A nanobody on a GIY-YIG domain: what its interface asks of each side chain

The surface covered here is a mostly helical face of a small protein domain, made largely of short and polar side chains with a few greasy spots between them. A loop leads into it at one end, and a positively charged strand edge borders it at the other. The target is a GIY-YIG domain-containing protein from the archaeon Candidatus Nitrosotenuis uzonensis, and the binder is a nanobody, a single antibody domain that reaches its target mainly through three loops, CDR1, CDR2 and CDR3. Every structure and every effect on binding described below was computed, coming from a structure prediction model's view of the interface; none was measured.

Target sequence: MSTELAWSDWLDFSQEQISMVPESSGVYMMHAAMKILYIGGSSNIKGSVSELASKECTCNAKRFKYAKTADYKQEAGRLIQEYKQKHGGSMPICM
Starting nanobody: EVQLVESGGGLVQAGGSLRLSCVASGINLGDYVSAWYRQPPGNERDWVATIFWNYTNYADSVKGRFTVSRDNAKNTLYLQMNSLEPEDTATYYCWDNRDDIWGQGTLVTVSS

Here is the predicted structure of the unmutated complex.
Amino acid sequence: MSTELAWSDWLDFSQEQISMVPESSGVYMMHAAMKILYIGGSSNIKGSVSELASKECTCNAKRFKYAKTADYKQEAGRLIQEYKQKHGGSMPICM
Amino acid sequence: EVQLVESGGGLVQAGGSLRLSCVASGINLGDYVSAWYRQPPGNERDWVATIFWNYTNYADSVKGRFTVSRDNAKNTLYLQMNSLEPEDTATYYCWDNRDDIWGQGTLVTVSS
Repeated sequence: MSTELAWSDWLDFSQEQISMVPESSGVYMMHAAMKILYIGGSSNIKGSVSELASKECTCNAKRFKYAKTADYKQEAGRLIQEYKQKHGGSMPICM
Repeated sequence: EVQLVESGGGLVQAGGSLRLSCVASGINLGDYVSAWYRQPPGNERDWVATIFWNYTNYADSVKGRFTVSRDNAKNTLYLQMNSLEPEDTATYYCWDNRDDIWGQGTLVTVSS
């Protein structure tokens, strides 16, 4: 039964630390300069974070964190809404 | 001390090819994401291509014509530019995510 997300620590946005991320489903966030750049969820956290590292906006991230969850679509949506509520309805910069 | 040094720019006719190189020192390319950007005369710096691990991405304007690659043994990032167009005229910059490190740039001029 899903409960509160068990977040990893903020990890360095490096090949070494991304390579250790599980290929499980879950949610993730990326930041630079204390700003959240992206919030997402996927069936393969490692694959999604790795791909985003090569994309125009998210390639600027300095840190990321993740949480394993089977409910990644719902949890990502919730996290995005929480962000928007705290930021006047704005999405993270890379979204 | 960390440095990125671009080379390989020059004057080329439309339809031609050039290969840019970016030699890194003080860091290992591949530990973080690397990219090529370009700044056309009188314009802002635009993203061109990124490489991380085995993932690559390209700006729509260069897809199918440009290829980014890396040689870890030489600690060098490459940009192979084919079917060059006058709109590709720009100063090309190498970038690495470790501490937002930029090179000095190499000028590519594509004449019609």

Residues are numbered sequentially along each chain. In the starting model, the nanobody's CDR1 lay near the target's Asp12 to Gln15, with Tyr32 against Asp12, Phe13 and Ser14. CDR2 crossed the helices: Phe52 sat among Ser14, Gln15, Ile18 and Ala53, Trp53 covered Gln15 and Ser19, and Tyr55 rested on Ser50 and Glu51. CDR3 reached Cys59 through Trp95 and the strand residue Lys62 through Asn97 and Asp100. This design was the first reference, and each variant was compared with the reference of its moment.

The first variant combined F52W and Y55N, both in CDR2. Phe52 filled the space among the target's Ser14, Gln15, Ile18 and Ala53, while Tyr55 lay on Ser50 and Glu51. Predicted binding was greatly reduced, and the reference stayed. The model no longer settled on a trustworthy arrangement, so no new contacts can be read. Trp is bulkier than Phe and Asn lacks Tyr's ring, so either change may have disturbed the fit.

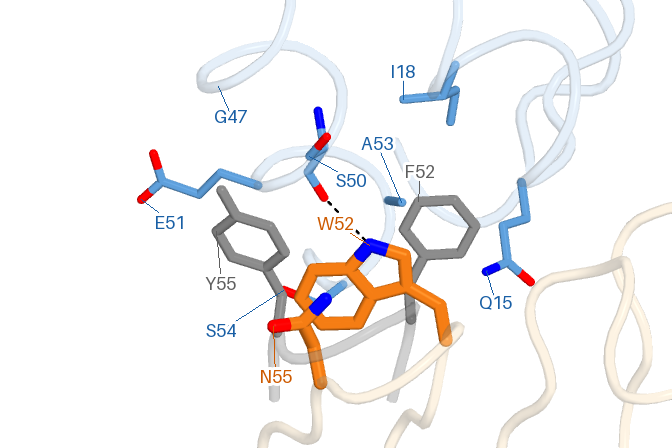
F52W and Y55N near the target's Gln15, Ile18, Ser50, Glu51 and Ala53, with the old side chains in gray, the new ones in orange and the target's residues in blue. Only one of the repeated predictions is pictured each time, with dashes for its possible hydrogen bonds; the description keeps to bonds found in a majority of the models.

The second variant paired V33F in CDR1 with Y55E in CDR2. Val33 touched the target's Cys59, and Tyr55 again covered Ser50 and Glu51. Predicted binding fell steeply, and neither edit was kept. The docking itself became uncertain. Glu55 would put a negative charge near the target's own Glu51, which probably did not help, but the larger Phe33 could share the blame.

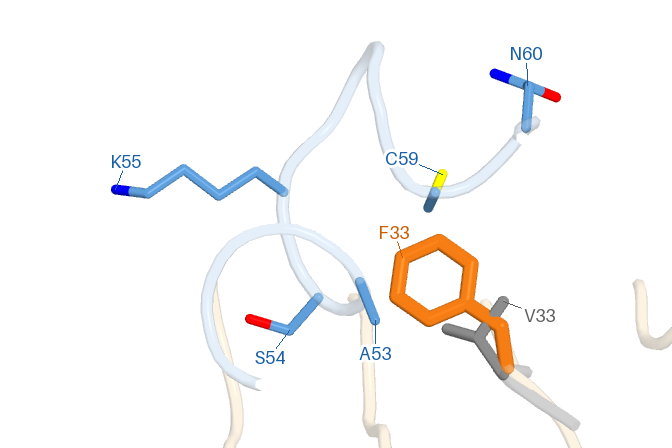
V33F laid onto the earlier design's pose, near the target's Ala53, Ser54, Lys55, Cys59 and Asn60.

Next came N57D and D100Q. Asn57, in CDR2, hydrogen-bonded to the target's Ser54; Asp100, in CDR3, formed a salt bridge with Lys62. The pair left predicted binding much reduced, and the reference was unchanged. No reliable pose emerged. Gln is neutral and cannot keep a salt bridge with Lys62, a plausible part of the loss, though N57D was not tested apart from it.

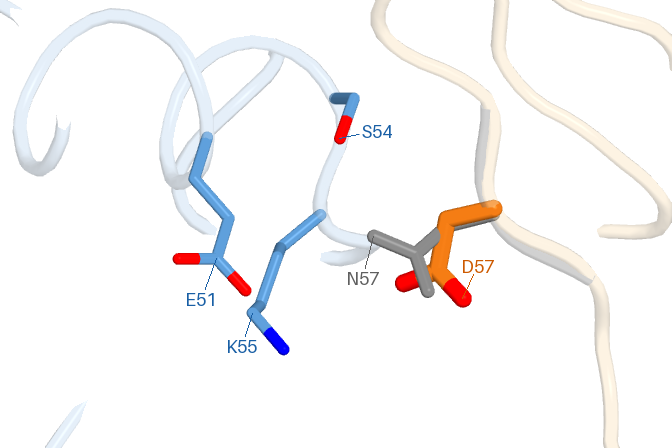
N57D laid onto the earlier design's pose, near the target's Glu51, Ser54 and Lys55.

D31S and Y55K were then tried together. Asp31, in CDR1, held the target's Gln15 by a hydrogen bond between the two backbones, and Tyr55 kept its place on Ser50 and Glu51. Predicted binding was reduced, less drastically than before, and the reference held. Ser31 preserved the backbone bond. Lys55 still lay on Ser50 and gained a salt bridge with Glu51, but Tyr32 lost its packing on Asp12. The new charge pair apparently did not make up for the lost aromatic ring.

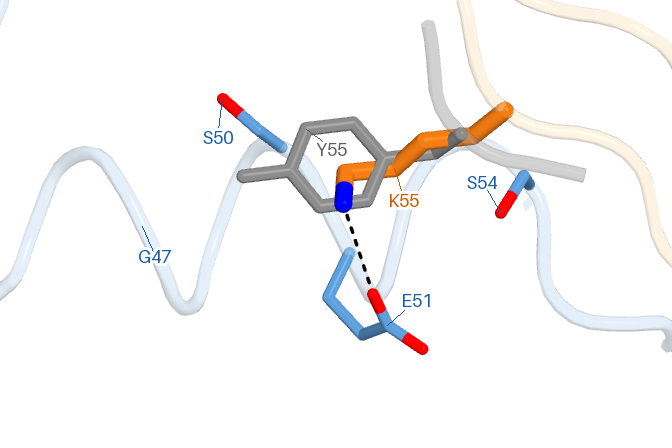
Y55K near the target's Gly47, Ser50, Glu51 and Ser54.

The following variant carried N57Q and W95F. Asn57 supplied the hydrogen bond to the target's Ser54, and Trp95, in CDR3, packed against Cys59. Predicted binding was again far lower, so both edits were dropped. With no dependable pose, the new contacts are unknown. Gln is longer than Asn and Phe is smaller than Trp, so a poorer fit at either site is possible.

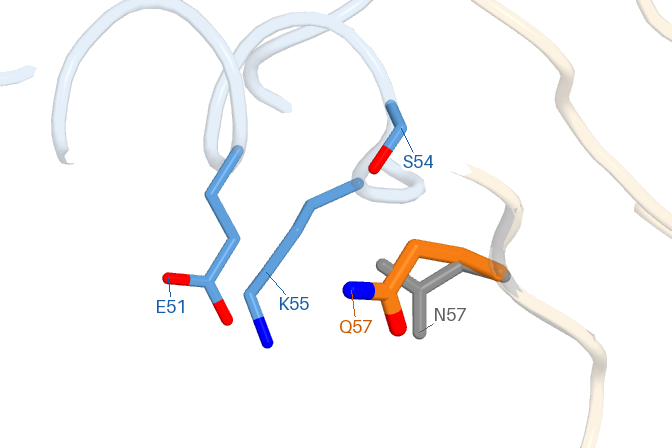
N57Q laid onto the earlier design's pose, near the target's Glu51, Ser54 and Lys55.

Y32W was tested alongside W95F. Tyr32 both hydrogen-bonded to the target's Asp12 and packed on Asp12, Phe13 and Ser14, while Trp95 sat against Cys59. The outcome was a large reduction in predicted binding, with the reference retained. The model offered no firm pose. Trp keeps an aromatic surface but lacks Tyr's hydroxyl, so the bond to Asp12 may have been hard to replace; W95F remains an equal suspect.

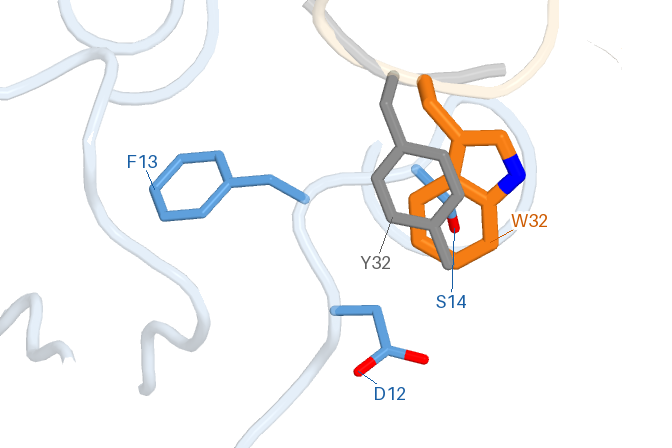
Y32W near the target's Asp12, Phe13 and Ser14.

G30R and D99Y came next, in CDR1 and CDR3. Both old residues made only slight contact, Gly30 with the target's Gln15 and Asp99 with Lys62. Predicted binding was reduced, and the reference carried on. Arg30 touched Gln15 no more than Gly had, and Tyr99 found no lasting contact. Elsewhere Val33 gained packing on Ala53, but Tyr32 lost its hydrogen bond to Asp12 and its packing on Asp12 and Phe13, and the binder's Arg98 came close to the target's Arg63. Losing an acidic residue beside these positive charges may have contributed.

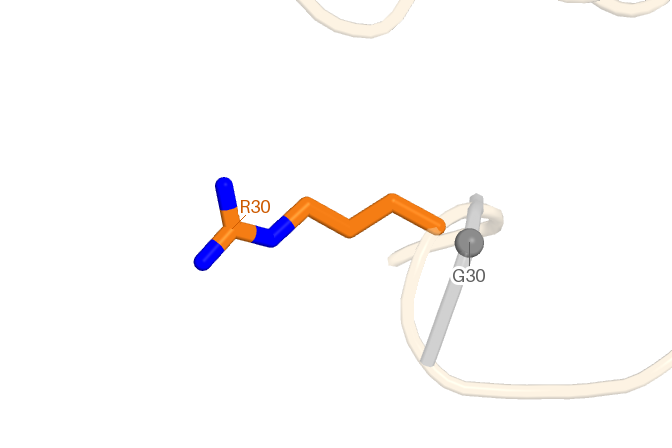
G30R, with no target residue close enough to be drawn.

In the next variant, F52G was joined to W95F. Phe52 was the side chain lodged among the target's Ser14, Gln15, Ile18 and Ala53, and Trp95 covered Cys59. Predicted binding dropped sharply, and nothing was carried forward. No confident arrangement remained. Gly has no side chain to fill the space Phe occupied, a likely cause, although W95F also removed aromatic surface.

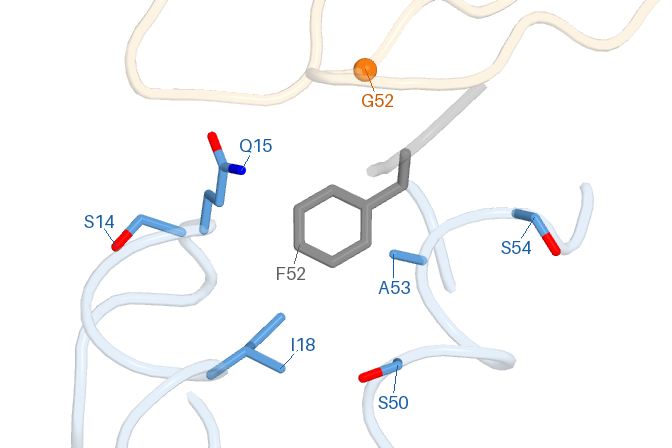
F52G near the target's Ser14, Gln15, Ile18, Ser50, Ala53 and Ser54.

F52L and Y55N tested a smaller greasy residue at position 52 together with a short polar one at 55. The old pair packed on the target's Ser14, Gln15, Ile18 and Ala53, and on Ser50 and Glu51. Predicted binding was much reduced, and the reference stayed in place. The pose was again unreliable. Both edits took away an aromatic ring, which probably left the helices less well covered.

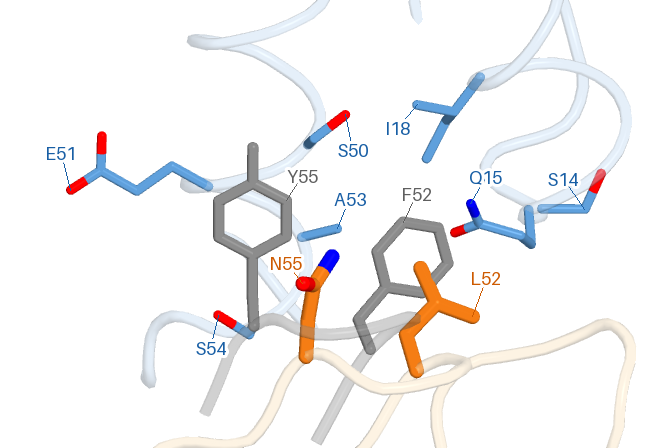
F52L and Y55N near the target's Ser14, Gln15, Ile18, Ser50, Glu51 and Ala53.

G30E and T56Y changed two residues at the margins. Gly30 grazed the target's Gln15, and Thr56, in CDR2, grazed Ser54. Despite those modest contacts, predicted binding was strongly reduced, and the reference did not change. The model lost its confident pose. A negative charge at 30 and a much bulkier side chain at 56 may both have been awkward, but the contacts cannot say which mattered.

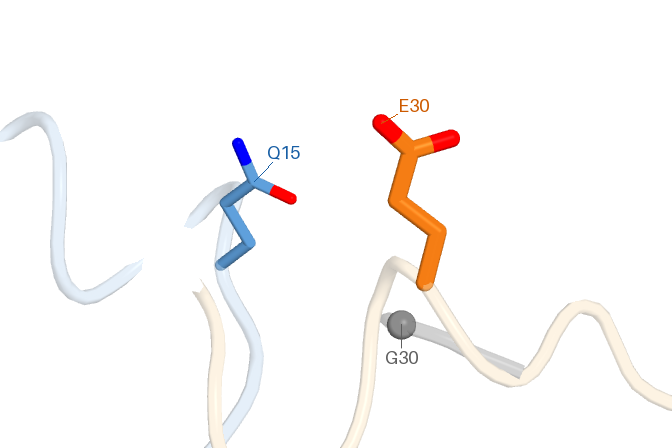
G30E near the target's Gln15.

D31S returned, now with V33A. Asp31 made its backbone-to-backbone hydrogen bond with the target's Gln15, and Val33 packed on Cys59. Predicted binding was improved, and this variant became the new reference. Ser31 kept the backbone bond, while Ala33 touched Ala53 and Cys59 only lightly. Fewer contacts do not explain a gain by themselves; perhaps a smaller residue at 33 let the surrounding surfaces fit more comfortably.

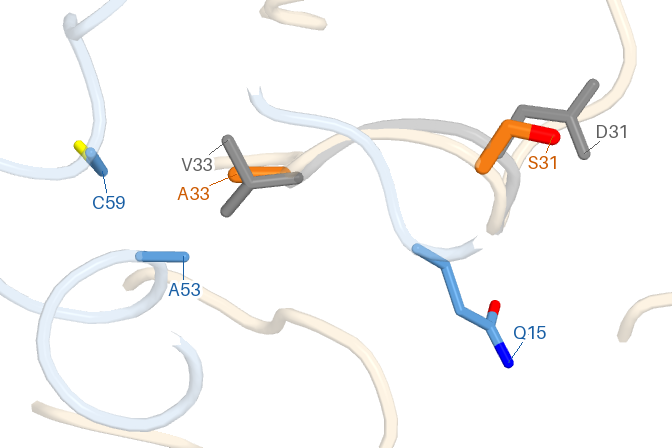
D31S and V33A near the target's Gln15, Ala53 and Cys59.

From that reference, A33S was combined with R98K. Ala33 lay lightly against the target's Ala53 and Cys59, and Arg98, in CDR3, brushed Lys62. Predicted binding was improved once more, and both edits entered the reference. Ser33 added a hydrogen bond from its side chain to the backbone of Ala53, a reasonable source of the gain. Lys98 made no steady contact, and its share is unresolved.

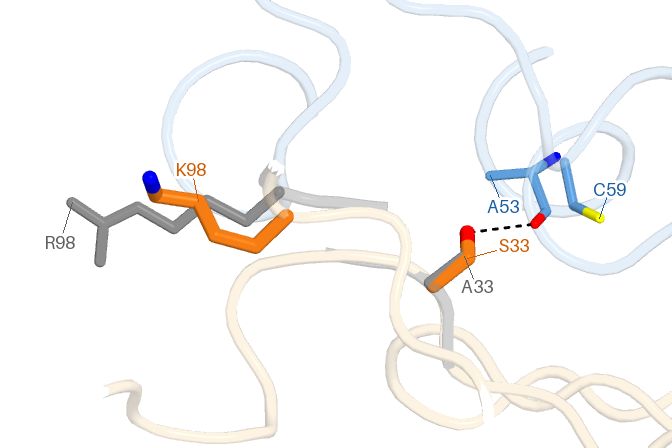
A33S near the target's Ala53 and Cys59, from the variant that also carries R98K.

N97S and D100F altered CDR3. Asn97 was a hub: its side chain hydrogen-bonded to Lys62 and to the backbones of Cys59 and Ala61 on the target, and its own backbone also bonded to Lys62. Asp100 by now touched Lys62 only lightly. Predicted binding was far weaker, and the reference stood. Ser97 kept only the backbone bond to Lys62, while Phe100 packed on Asn60 and Lys62. That added packing seemingly could not offset the lost hydrogen bonds and acidic charge.

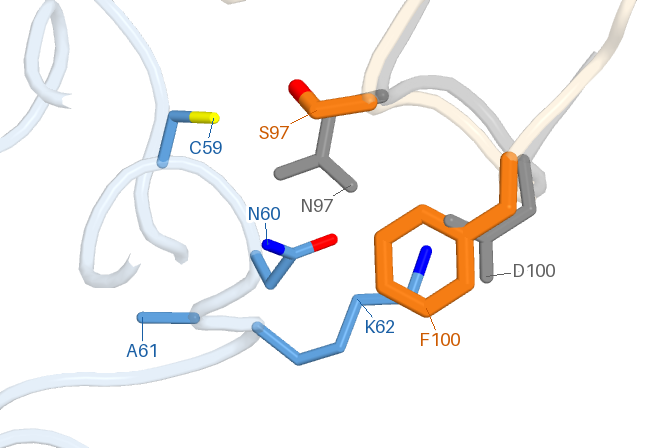
N97S and D100F near the target's Cys59, Asn60, Ala61 and Lys62.

G30R appeared again, this time with D100L. Gly30 skimmed the target's Gln15, and Asp100 skimmed Lys62. Predicted binding was greatly reduced, and the reference was kept. Both new residues touched the same neighbors as lightly as the old ones, and the backbone of Lys98 even gained a hydrogen bond to Lys62. Contacts alone therefore do not account for the size of the drop; removing a negative charge near Lys62 is one possible reason.

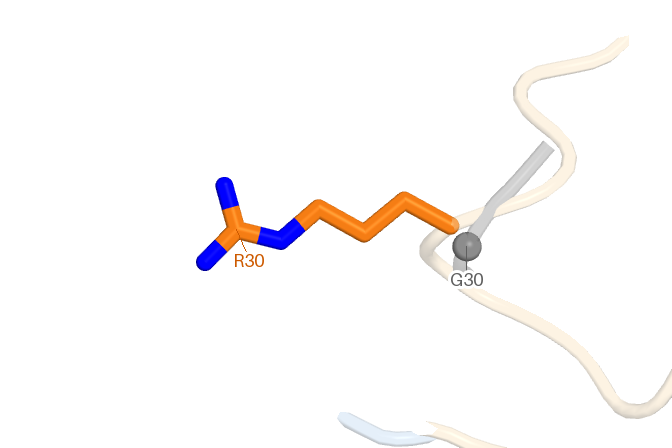
G30R, with no target residue close enough to be drawn.

F52L and N57H were next. In the current reference, Phe52 packed on the target's Ser14, Gln15, Ile18, Ser50, Ala53 and Ser54, and Asn57 both hydrogen-bonded to Ser54 and packed on it. Predicted binding was cut heavily, and the edits were set aside. The whole pose shifted. Leu52 now met Phe13, Ala53 and Cys59, and His57 packed on Ser54, Lys55, Glu56 and Cys59 while its side chain bonded to the backbone of Ala53. Ser33 traded its bond to that backbone for one to Asn60. Leu probably could not hold Phe's position, though His57 may also have driven the shift.

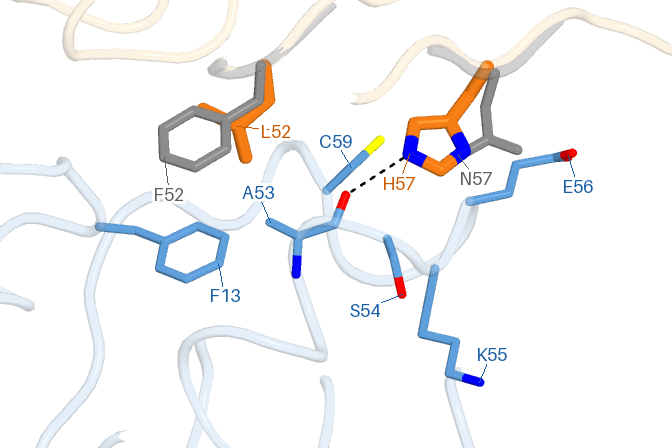
F52L and N57H near the target's Phe13, Ala53, Ser54, Lys55, Glu56 and Cys59, with the old binder laid onto the new pose.

The variant after that held S31N and Y55V. Ser31 offered the target's Gln15 its backbone hydrogen bond, and Tyr55 covered Ser50 and Glu51. Predicted binding was far lower, leaving the reference as it was. Asn31 kept the backbone bond, added side-chain hydrogen bonds to the backbones of Gln15 and Glu16, and packed on Glu16. Val55, however, reached only Ser54, and Phe52 lost its packing on Ser50. The loss of Tyr's broad ring may have outweighed the richer contacts at 31.

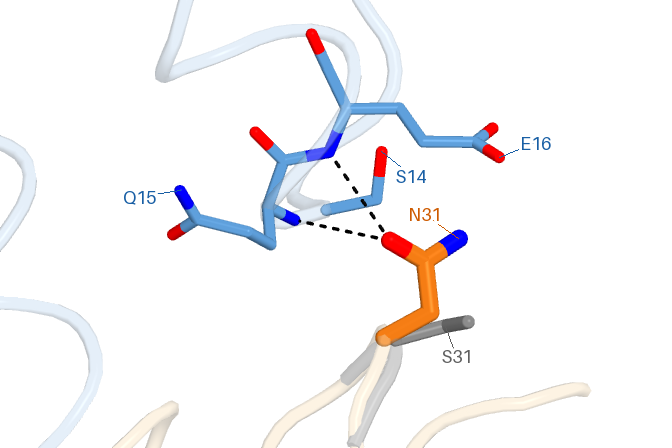
S31N near the target's Ser14, Gln15 and Glu16.

G30W and D99L formed the last variant. Gly30 made slight contact with the target's Gln15, and Asp99 with Lys62. Predicted binding was reduced, and the reference remained. Trp30 did pack on Gln15, but Leu99 had no steady contact, and Asn97 lost its side-chain hydrogen bond to Lys62. That lost bond, together with the missing acidic charge at 99, may have cost more than the new packing gave.

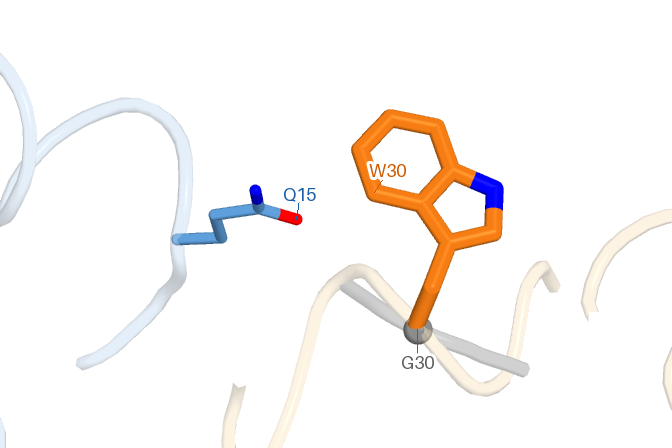
G30W near the target's Gln15.

The best design overall was therefore the one carrying D31S, V33S and R98K relative to the start. Its predicted binding was far better than the starting design's, with moderate confidence in the modelled interface.

Final nanobody: EVQLVESGGGLVQAGGSLRLSCVASGINLGSYSSAWYRQPPGNERDWVATIFWNYTNYADSVKGRFTVSRDNAKNTLYLQMNSLEPEDTATYYCWDNKDDIWGQGTLVTVSS

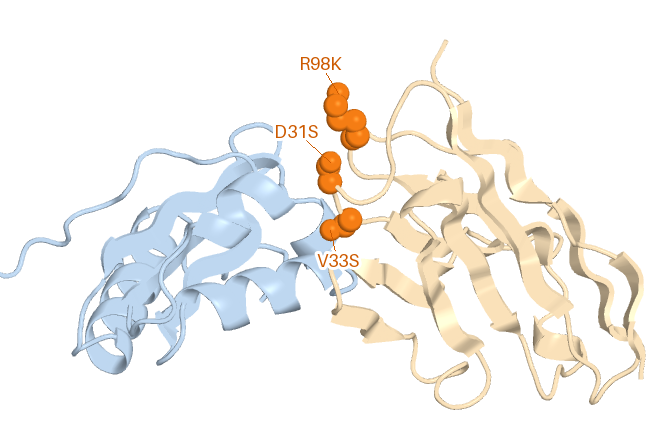
The whole final complex, with the target in pale blue, the binder in pale orange and the side chains that differ from the start as orange spheres.

What does this target want from a binder? The predictions favor aromatic residues over its helices. At position 52, Phe did better than variants with Trp, Leu or Gly, which suggests a space that needs a ring of the right size. At 55, Tyr was preferred to variants with Asn, Glu, Lys or Val, even when Lys formed a salt bridge with Glu51. Tyr32 and Trp95 also look worth keeping, on thinner evidence. All of these edits came with partners, so the individual costs remain uncertain.

Position 33 favors something small. The variant with Phe fared badly, while those with Ala and then Ser were predicted to improve binding, Ser adding a hydrogen bond to the backbone of Ala53. At 31, Ser is compatible with the best result and keeps the backbone bond to Gln15.

Polar precision matters near the far end of the site. Asn57 suits Ser54 better than Asp, Gln or His did in their pairings, and Asn97 ties together Cys59, Ala61 and Lys62. Near Lys62, the predictions favor keeping Asp99 and Asp100, since every variant replacing either one with a neutral residue scored lower, even though their contacts were often slight.

The things to avoid are bulk at 33, loss of the aromatic rings at 52 and 55, and loss of acidic charge beside Lys62. Gly30 is also best left alone for now: Arg, Glu and Trp there all appeared in weaker variants, though never by themselves. A broader caution is that a new contact is not always a gain. Several variants added packing, a hydrogen bond or a salt bridge and were still predicted to bind less well.